Researcher: How does a binder grip a surface where charged, flexible arginines crowd beside hydrophobic side chains? That is the problem at this site on an addiction module antitoxin from Gammaproteobacteria.

The target sequence is: MNINFTDEFRQHVRRLGRRYRSIRGDLTSLLEQLEAGETPGDQIQGTGYTVYKARVKNSDARRGKTGGYRVIYYIQTESSVTLLAMYSKSDQADIGVEAVRRILGHHLERN

The starting minibinder, 84 residues long, is: MDYEAIYWQKDEENPNLFFMALESDDEELDVYAEKTEEGIELDGVIMFPKEGNANFLMNLTDPEDEEELKEVVRKIYEEKIAEQ

Predicted starting complex, target first:
Amino acid sequence: MNINFTDEFRQHVRRLGRRYRSIRGDLTSLLEQLEAGETPGDQIQGTGYTVYKARVKNSDARRGKTGGYRVIYYIQTESSVTLLAMYSKSDQADIGVEAVRRILGHHLERN
Amino acid sequence: MDYEAIYWQKDEENPNLFFMALESDDEELDVYAEKTEEGIELDGVIMFPKEGNANFLMNLTDPEDEEELKEVVRKIYEEKIAEQ
Repeated sequence: MNINFTDEFRQHVRRLGRRYRSIRGDLTSLLEQLEAGETPGDQIQGTGYTVYKARVKNSDARRGKTGGYRVIYYIQTESSVTLLAMYSKSDQADIGVEAVRRILGHHLERN
Repeated sequence: MDYEAIYWQKDEENPNLFFMALESDDEELDVYAEKTEEGIELDGVIMFPKEGNANFLMNLTDPEDEEELKEVVRKIYEEKIAEQ
């Protein structure tokens, strides 16, 4: 399974990583699961594509705070997935379908 | 391959920790590093290839590549971050 990413995802990781230095280590399990062909998380309906929202632990989150990261990805082909967005629940509300559609639209038009 | 620093920042809570964004023709790196008495230690590197897959996101697996990157980071640290 090949893993791709959007420019938006890269920018999200960079912004989060400036605040949460363990972000690389926290992403490892998700990336290993995706490479193995697993599809962790809950499916997001209404986008026109097979889109998932996965939960990823935030090792830098303080004790007593809820929320980890959320990673949005979609099944691009039988052999590839594309990471669309990442955010911390402690910093913002869950992503909506329209925002996911916007990121998907930009990615598809670029290619 | 030559890297150019496109962004750098000391950590607000621990001045020995820092972040760099490095760019080459083929990739961008997000580097999380620490200044120690022994030199530069790499806490983590995320690689964003400009072409191809993101399979390189998580690891420097070759010790020679890690040492080469440490030297690049050290030079940029001395030029951009260190107080003289």

Modeller: Every structure and outcome here is computed, and nothing is measured. Each mutant carries swaps in the binder and is compared with the reference, the best design so far.

Researcher: Would I regret ordering M58E?

Modeller: Probably; predicted binding gets far worse. Binder M58, on the first helix, lies against target R24, L27 and L31, and the mutant has no reliable pose. In this design, a charge may be a poor substitute for that hydrophobic contact.

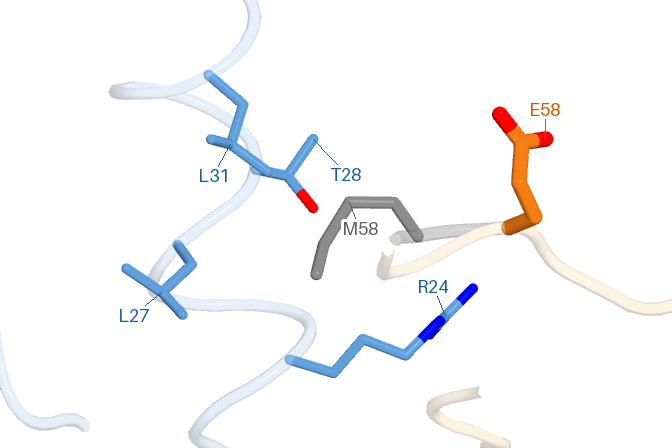
M58E beside target R24, L27, T28 and L31, with the old side chain gray, the new one orange and target residues blue. These views use one predicted model apiece and draw its polar contacts as dashes; some don't hold up in repeat predictions, and the text doesn't count them.

Researcher: I need something at least as good as the reference. Does F18Q/N53H clear that bar?

Modeller: No, it is predicted to fall far short. The backbone of binder F18 hydrogen-bonds to target R21, and binder N53, in a loop, touches target N2. The mutant cannot be placed confidently, and neither swap can be blamed alone.

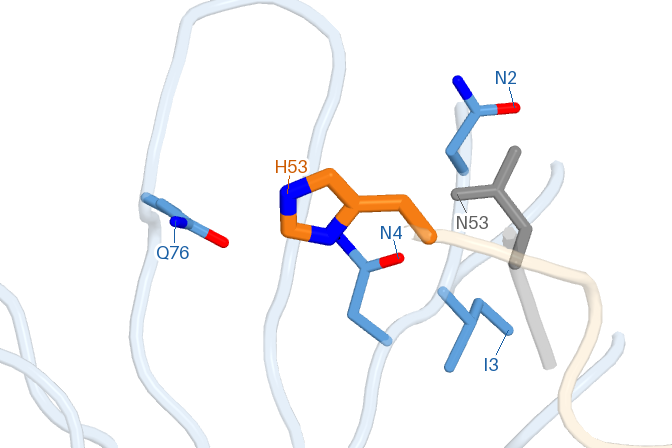
N53H with target N2, I3, N4 and Q76.

Researcher: Would binding suffer with N53D?

Modeller: Yes, modelled binding suffers, and the pose becomes uncertain. The amide beside target N2 becomes a similarly sized acid, so charge may be the difficulty.

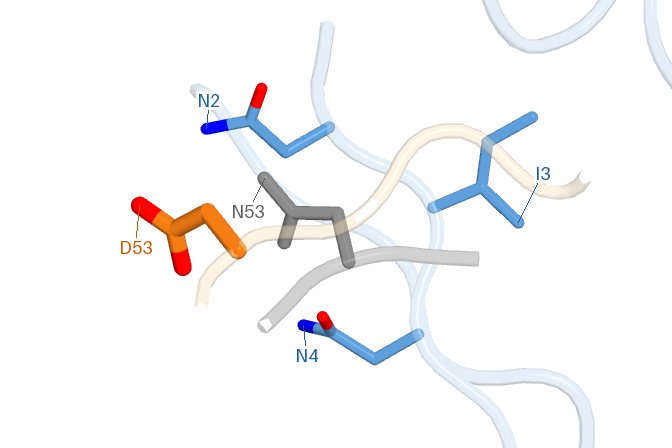
N53D laid onto the earlier pose, with target N2, I3 and N4.

Researcher: For my report, what is the expected effect of L17Y?

Modeller: It is expected to diminish binding greatly. Binder L17, on the second strand, rests against target R21. Tyrosine may be too bulky there, though no dependable pose emerges to show it.

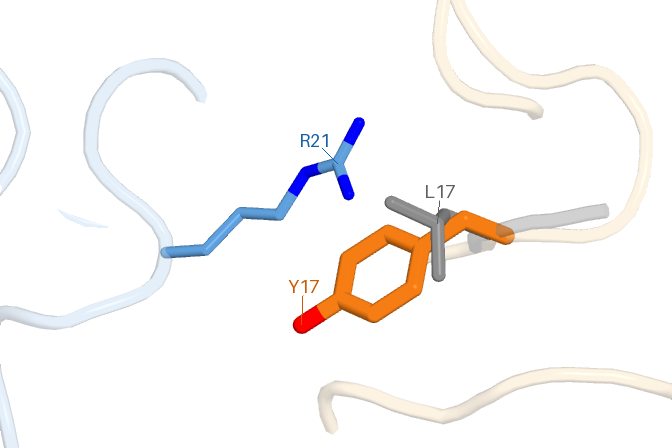
L17Y beside target R21.

Researcher: True or false: Y32W changes binding very little.

Modeller: False; predicted binding improves, making this the reference. On the third strand, tryptophan keeps tyrosine's contacts with target G17 and R21, reaches target I23, and hydrogen-bonds to that glycine's backbone. Glycine's lack of a side chain probably leaves room for the larger ring.

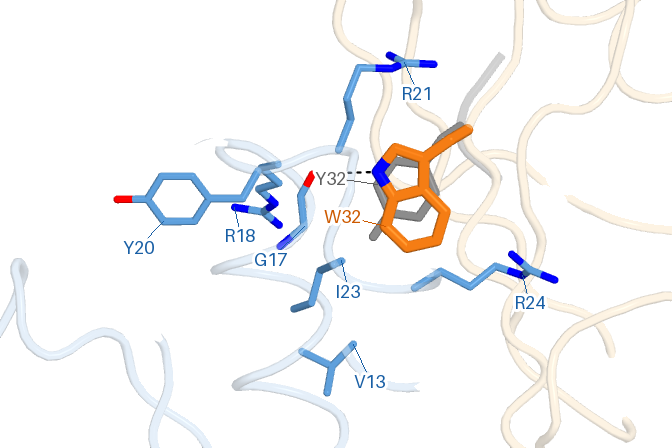
Y32W with target residues including G17, R21 and I23.

Researcher: Is it a worse binder after E28Q?

Modeller: Yes, it is predicted to bind worse. Binder E28, on the third strand, forms salt bridges with target R10 and R14. Glutamine hydrogen-bonds to target R10 and Q11 instead. In this background, those bonds and new contacts elsewhere apparently cannot replace the charge.

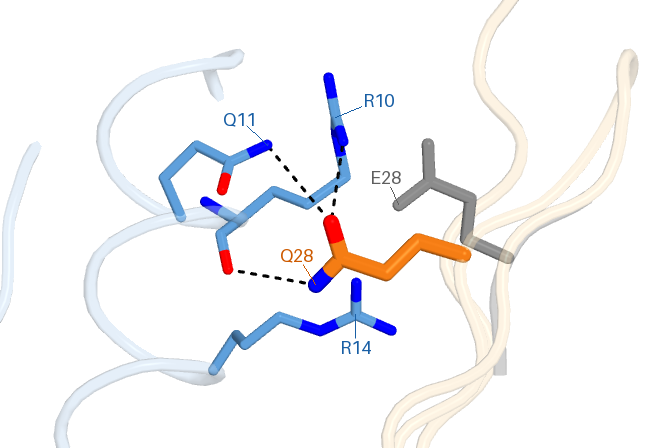
E28Q with target R10, Q11 and R14.

Researcher: Is D30M a swap I'd regret?

Modeller: No, it improves computed binding and is carried forward. This third-strand position trades a salt bridge with target R14 for packing against target R10, V13 and R14. Methionine plausibly suits the valine and the arginines' hydrocarbon stems.

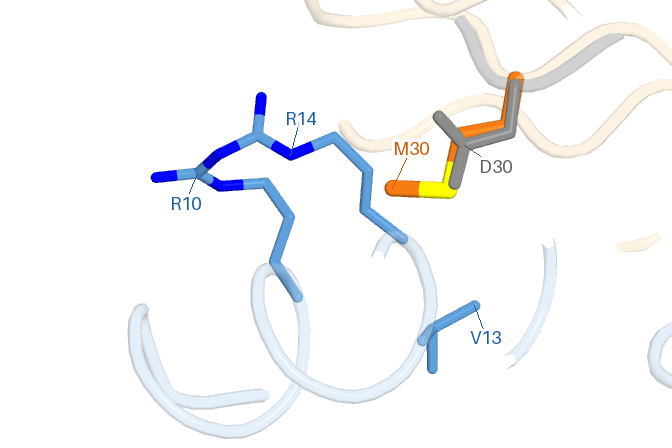
D30M with target R10, V13 and R14.

Researcher: Does F19M/A21E at least match the reference?

Modeller: Yes, it surpasses it in the prediction and replaces it. On the second strand, binder M19 keeps only target R18 among phenylalanine's partners, while binder E21 forms salt bridges with target R14 and R18, where alanine merely touched the former. Charge pairing may help, but neither swap is isolated.

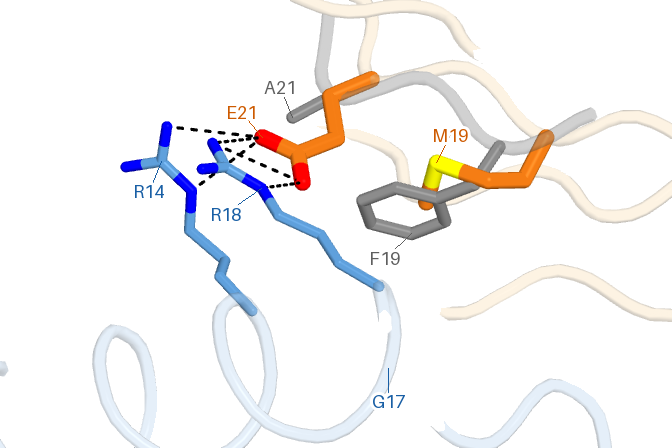
F19M/A21E with target R14, G17 and R18.

Researcher: If F48D were made, would binding suffer?

Modeller: Yes, severely, by prediction. Binder F48, on the fourth strand, covers target F5, R10 and V13. Aspartate pairs with target R10 and R14 instead, apparently poor compensation for abandoning the hydrophobic patch.

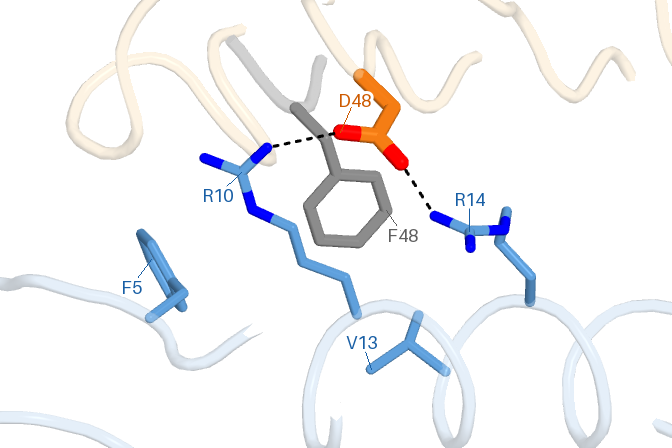
F48D with target F5, R10, V13 and R14.

Researcher: Briefly, what should I expect from E13I/E28R?

Modeller: Expect much weaker binding. Binder loop position 13 loses only a glancing contact, but position 28 exchanges its salt bridges for a positive charge near target R10. Repulsion is a likely contributor, though the swaps come together.

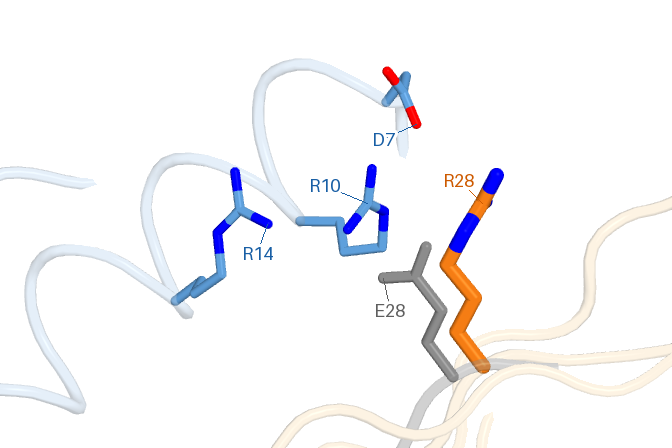
E28R with target D7, R10 and R14.

Researcher: True or false: on the present reference, E28Q changes binding very little.

Modeller: True, as modelled, and the reference stays. The salt bridges give way to a hydrogen bond with target R10. Binder E21 now also pairs with target R14, which may explain why the same swap costs less than before.

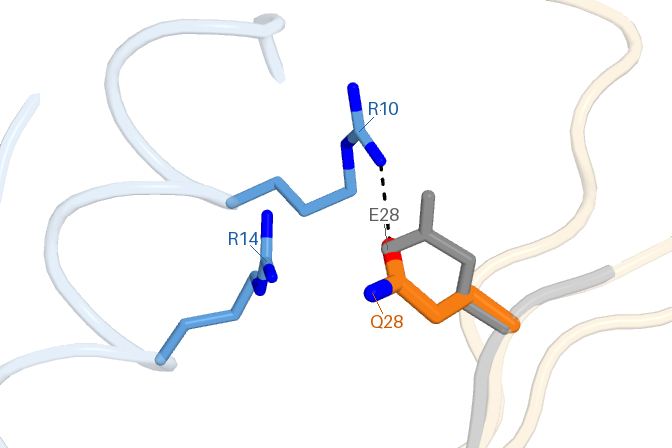
E28Q with target R10 and R14.

Researcher: Is E13L/E21P/E28N a worse binder than the reference?

Modeller: Yes, far worse in the prediction, with no trustworthy pose. Binder E13 only grazes the target, but the other swaps remove acids that engage target R10, R14 and R18. Proline may also distort the second strand.

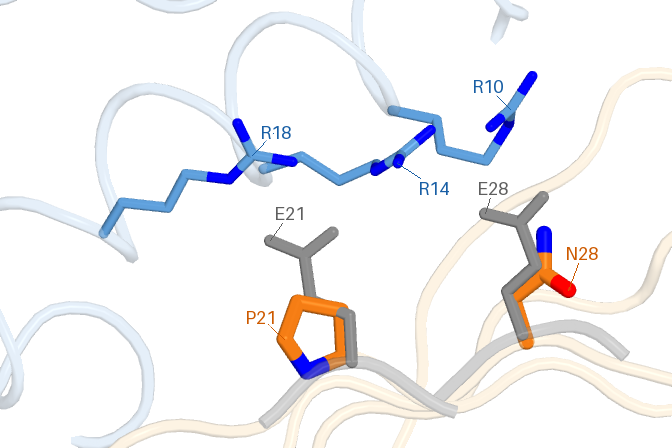
E21P and E28N laid onto the earlier pose, with target R10, R14 and R18.

Researcher: Would I regret choosing Q9E/E21A/A54P?

Modeller: Probably; computed binding drops sharply. Binder position 9 trades a hydrogen bond for a salt bridge with target R18, and the loop proline meets target F5, but position 21 loses its salt bridges. That loss may outweigh the gains, though the effects cannot be separated.

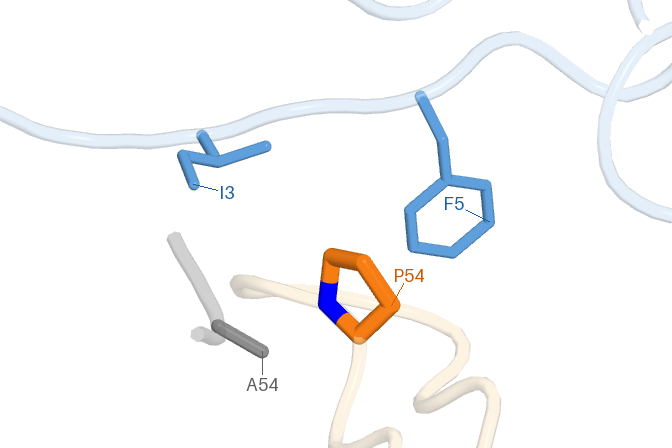
A54P with target I3 and F5, the old binder laid onto the new pose.

Researcher: Does A54D/M58E/D62P meet the reference's standard?

Modeller: Yes, it is predicted to exceed it, and becomes the reference. Binder D54 only brushes the target, and E58 and P62 make no lasting contact, so direct contacts don't explain the gain. The loop may settle differently, since binder N53 and F56 newly engage target I3. Beforehand, binder M58 touches only target R24, perhaps making it more dispensable than at the start.

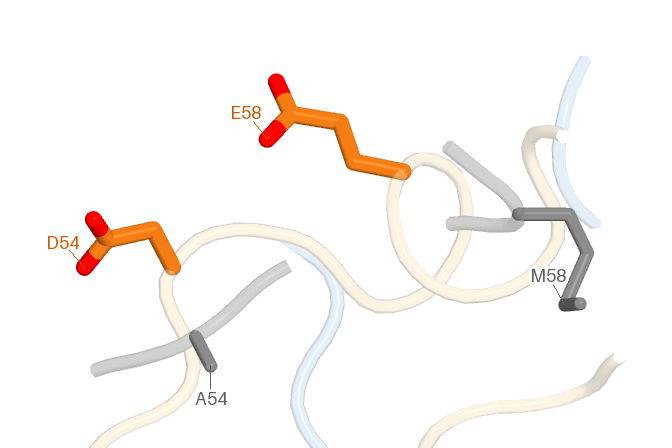
M58E and A54D, the old binder laid onto the new pose, with no target residue near enough to draw.

Researcher: Would W32M hurt binding?

Modeller: Yes, predicted binding suffers. Methionine still touches target G17 and R21, but loses the hydrogen bond and the reach to target I23, suggesting that tryptophan's ring NH and breadth matter.

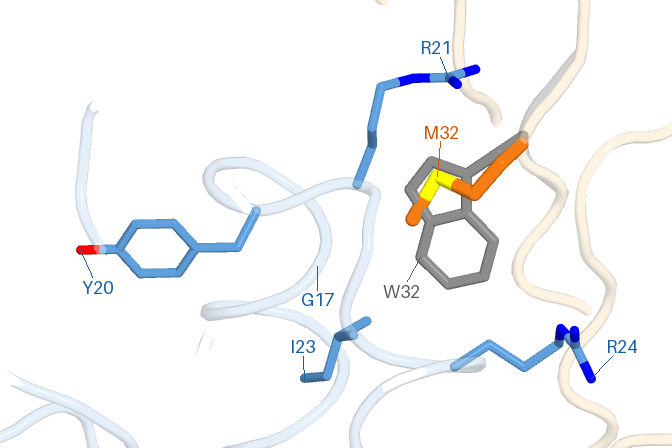
W32M with target residues including G17, R21 and I23.

Researcher: What effect should I report for E21Y/L57F?

Modeller: An expected decrease in binding. Tyrosine replaces the salt bridges to target R14 and R18 with packing and a hydrogen bond. Phenylalanine, on the binder's first helix, keeps leucine's partners, target L31, E32 and E35. The lost charge seems the likelier cause, without being isolated.

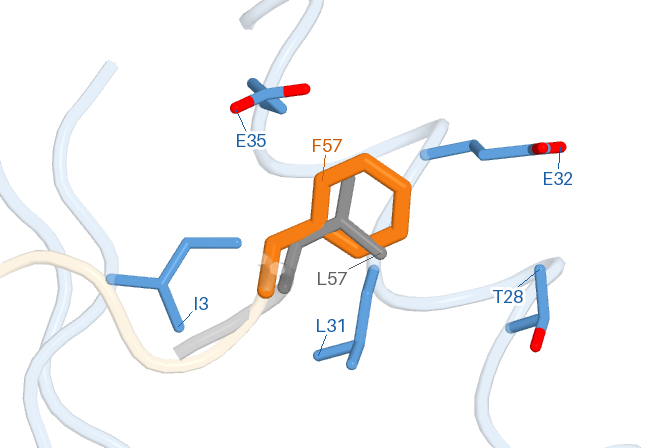
L57F with target residues including L31, E32 and E35.

Researcher: True or false: V45D makes little difference.

Modeller: False; modelled binding deteriorates greatly. Binder V45, on the fourth strand, hardly reaches target R24. The aspartate's backbone hydrogen-bonds to it, but the pose shifts, and binder E28, M30 and W32 each lose a contact. Valine may be supporting the sheet.

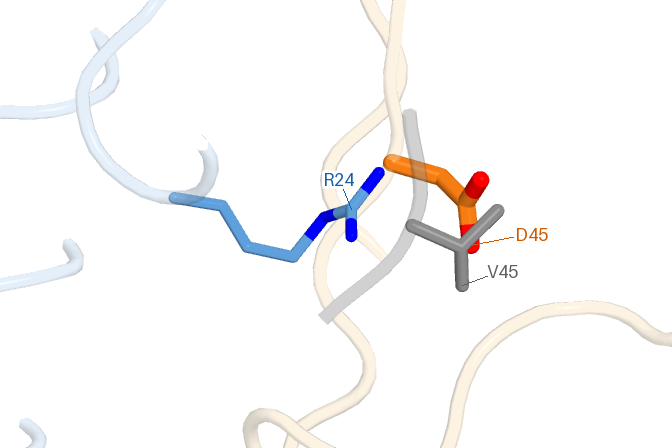
V45D beside target R24.

Researcher: Does E13W/L17V/L57Q leave a worse binder?

Modeller: Yes, it is predicted to bind worse. Binder W13 finds no stable partner, V17 still touches target R21, and binder Q57 keeps target E35 but loses target L31 and E32. Reduced hydrophobic packing may contribute.

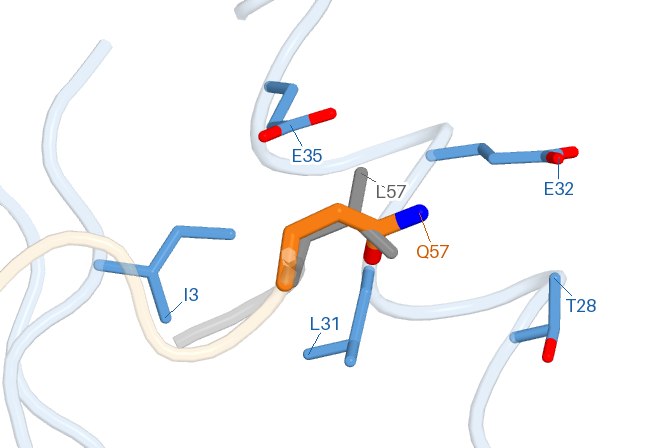
L57Q with target residues including L31, E32 and E35.

Researcher: Is Q9G at least as good as the reference?

Modeller: Yes, predicted binding roughly matches, and the reference stays. Binder Q9, on the first strand, only skims target R18, so glycine probably removes little. Binder N53 also loses contacts, without evident cost.

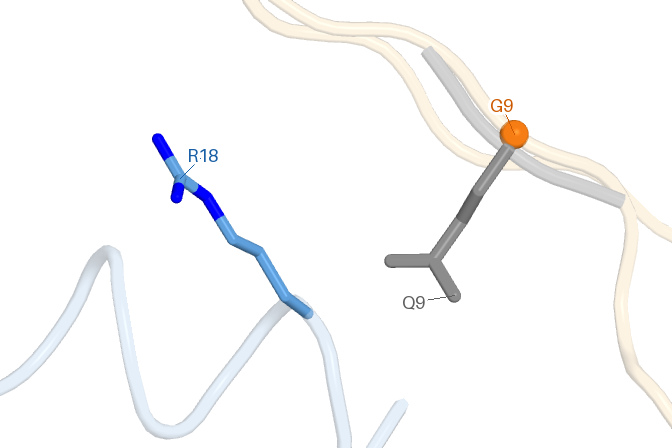
Q9G beside target R18.

Researcher: Which design comes out best?

Modeller: The one carrying F19M/A21E/D30M/Y32W/A54D/M58E/D62P, which has a confidently modelled interface and is predicted to bind far better than the start.

Its sequence is: MDYEAIYWQKDEENPNLFMMELESDDEELMVWAEKTEEGIELDGVIMFPKEGNDNFLENLTPPEDEEELKEVVRKIYEEKIAEQ

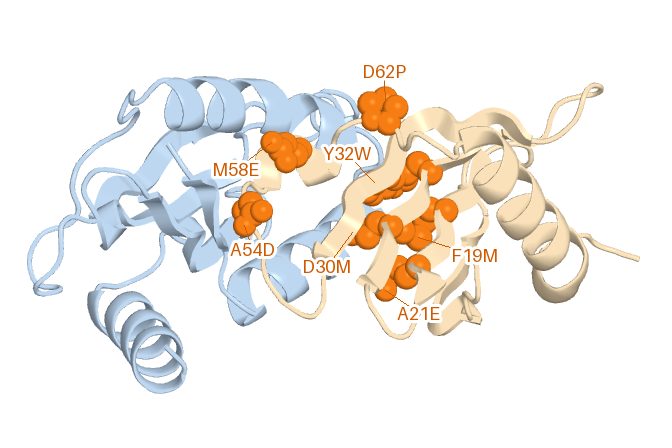
The final complex, with the target pale blue, the binder pale orange and side chains that differ from the start as orange spheres.

Researcher: What does this target want from a binder?

Modeller: The predictions favor a hydrophobic centre bordered by acids. On the binder's sheet, that means tryptophan at 32 over target G17, methionine at 30 against target V13, and phenylalanine at 48 on target F5 and V13. On the binder's helix, F56, L57 and L60 gather around target L31, though no single swap tests them.

Glutamates at binder 21 and 28 pair with target R10, R14 and R18 between them, and glutamine at 28 is tolerated in a background containing E21. The predictions disfavor aspartate at binder 45 or 48, tyrosine at 17, and probably a positive charge at 28. Despite all the arginines, a new salt bridge can be a poor trade for hydrophobic packing, and a swap's value can change as the rest of the binder changes.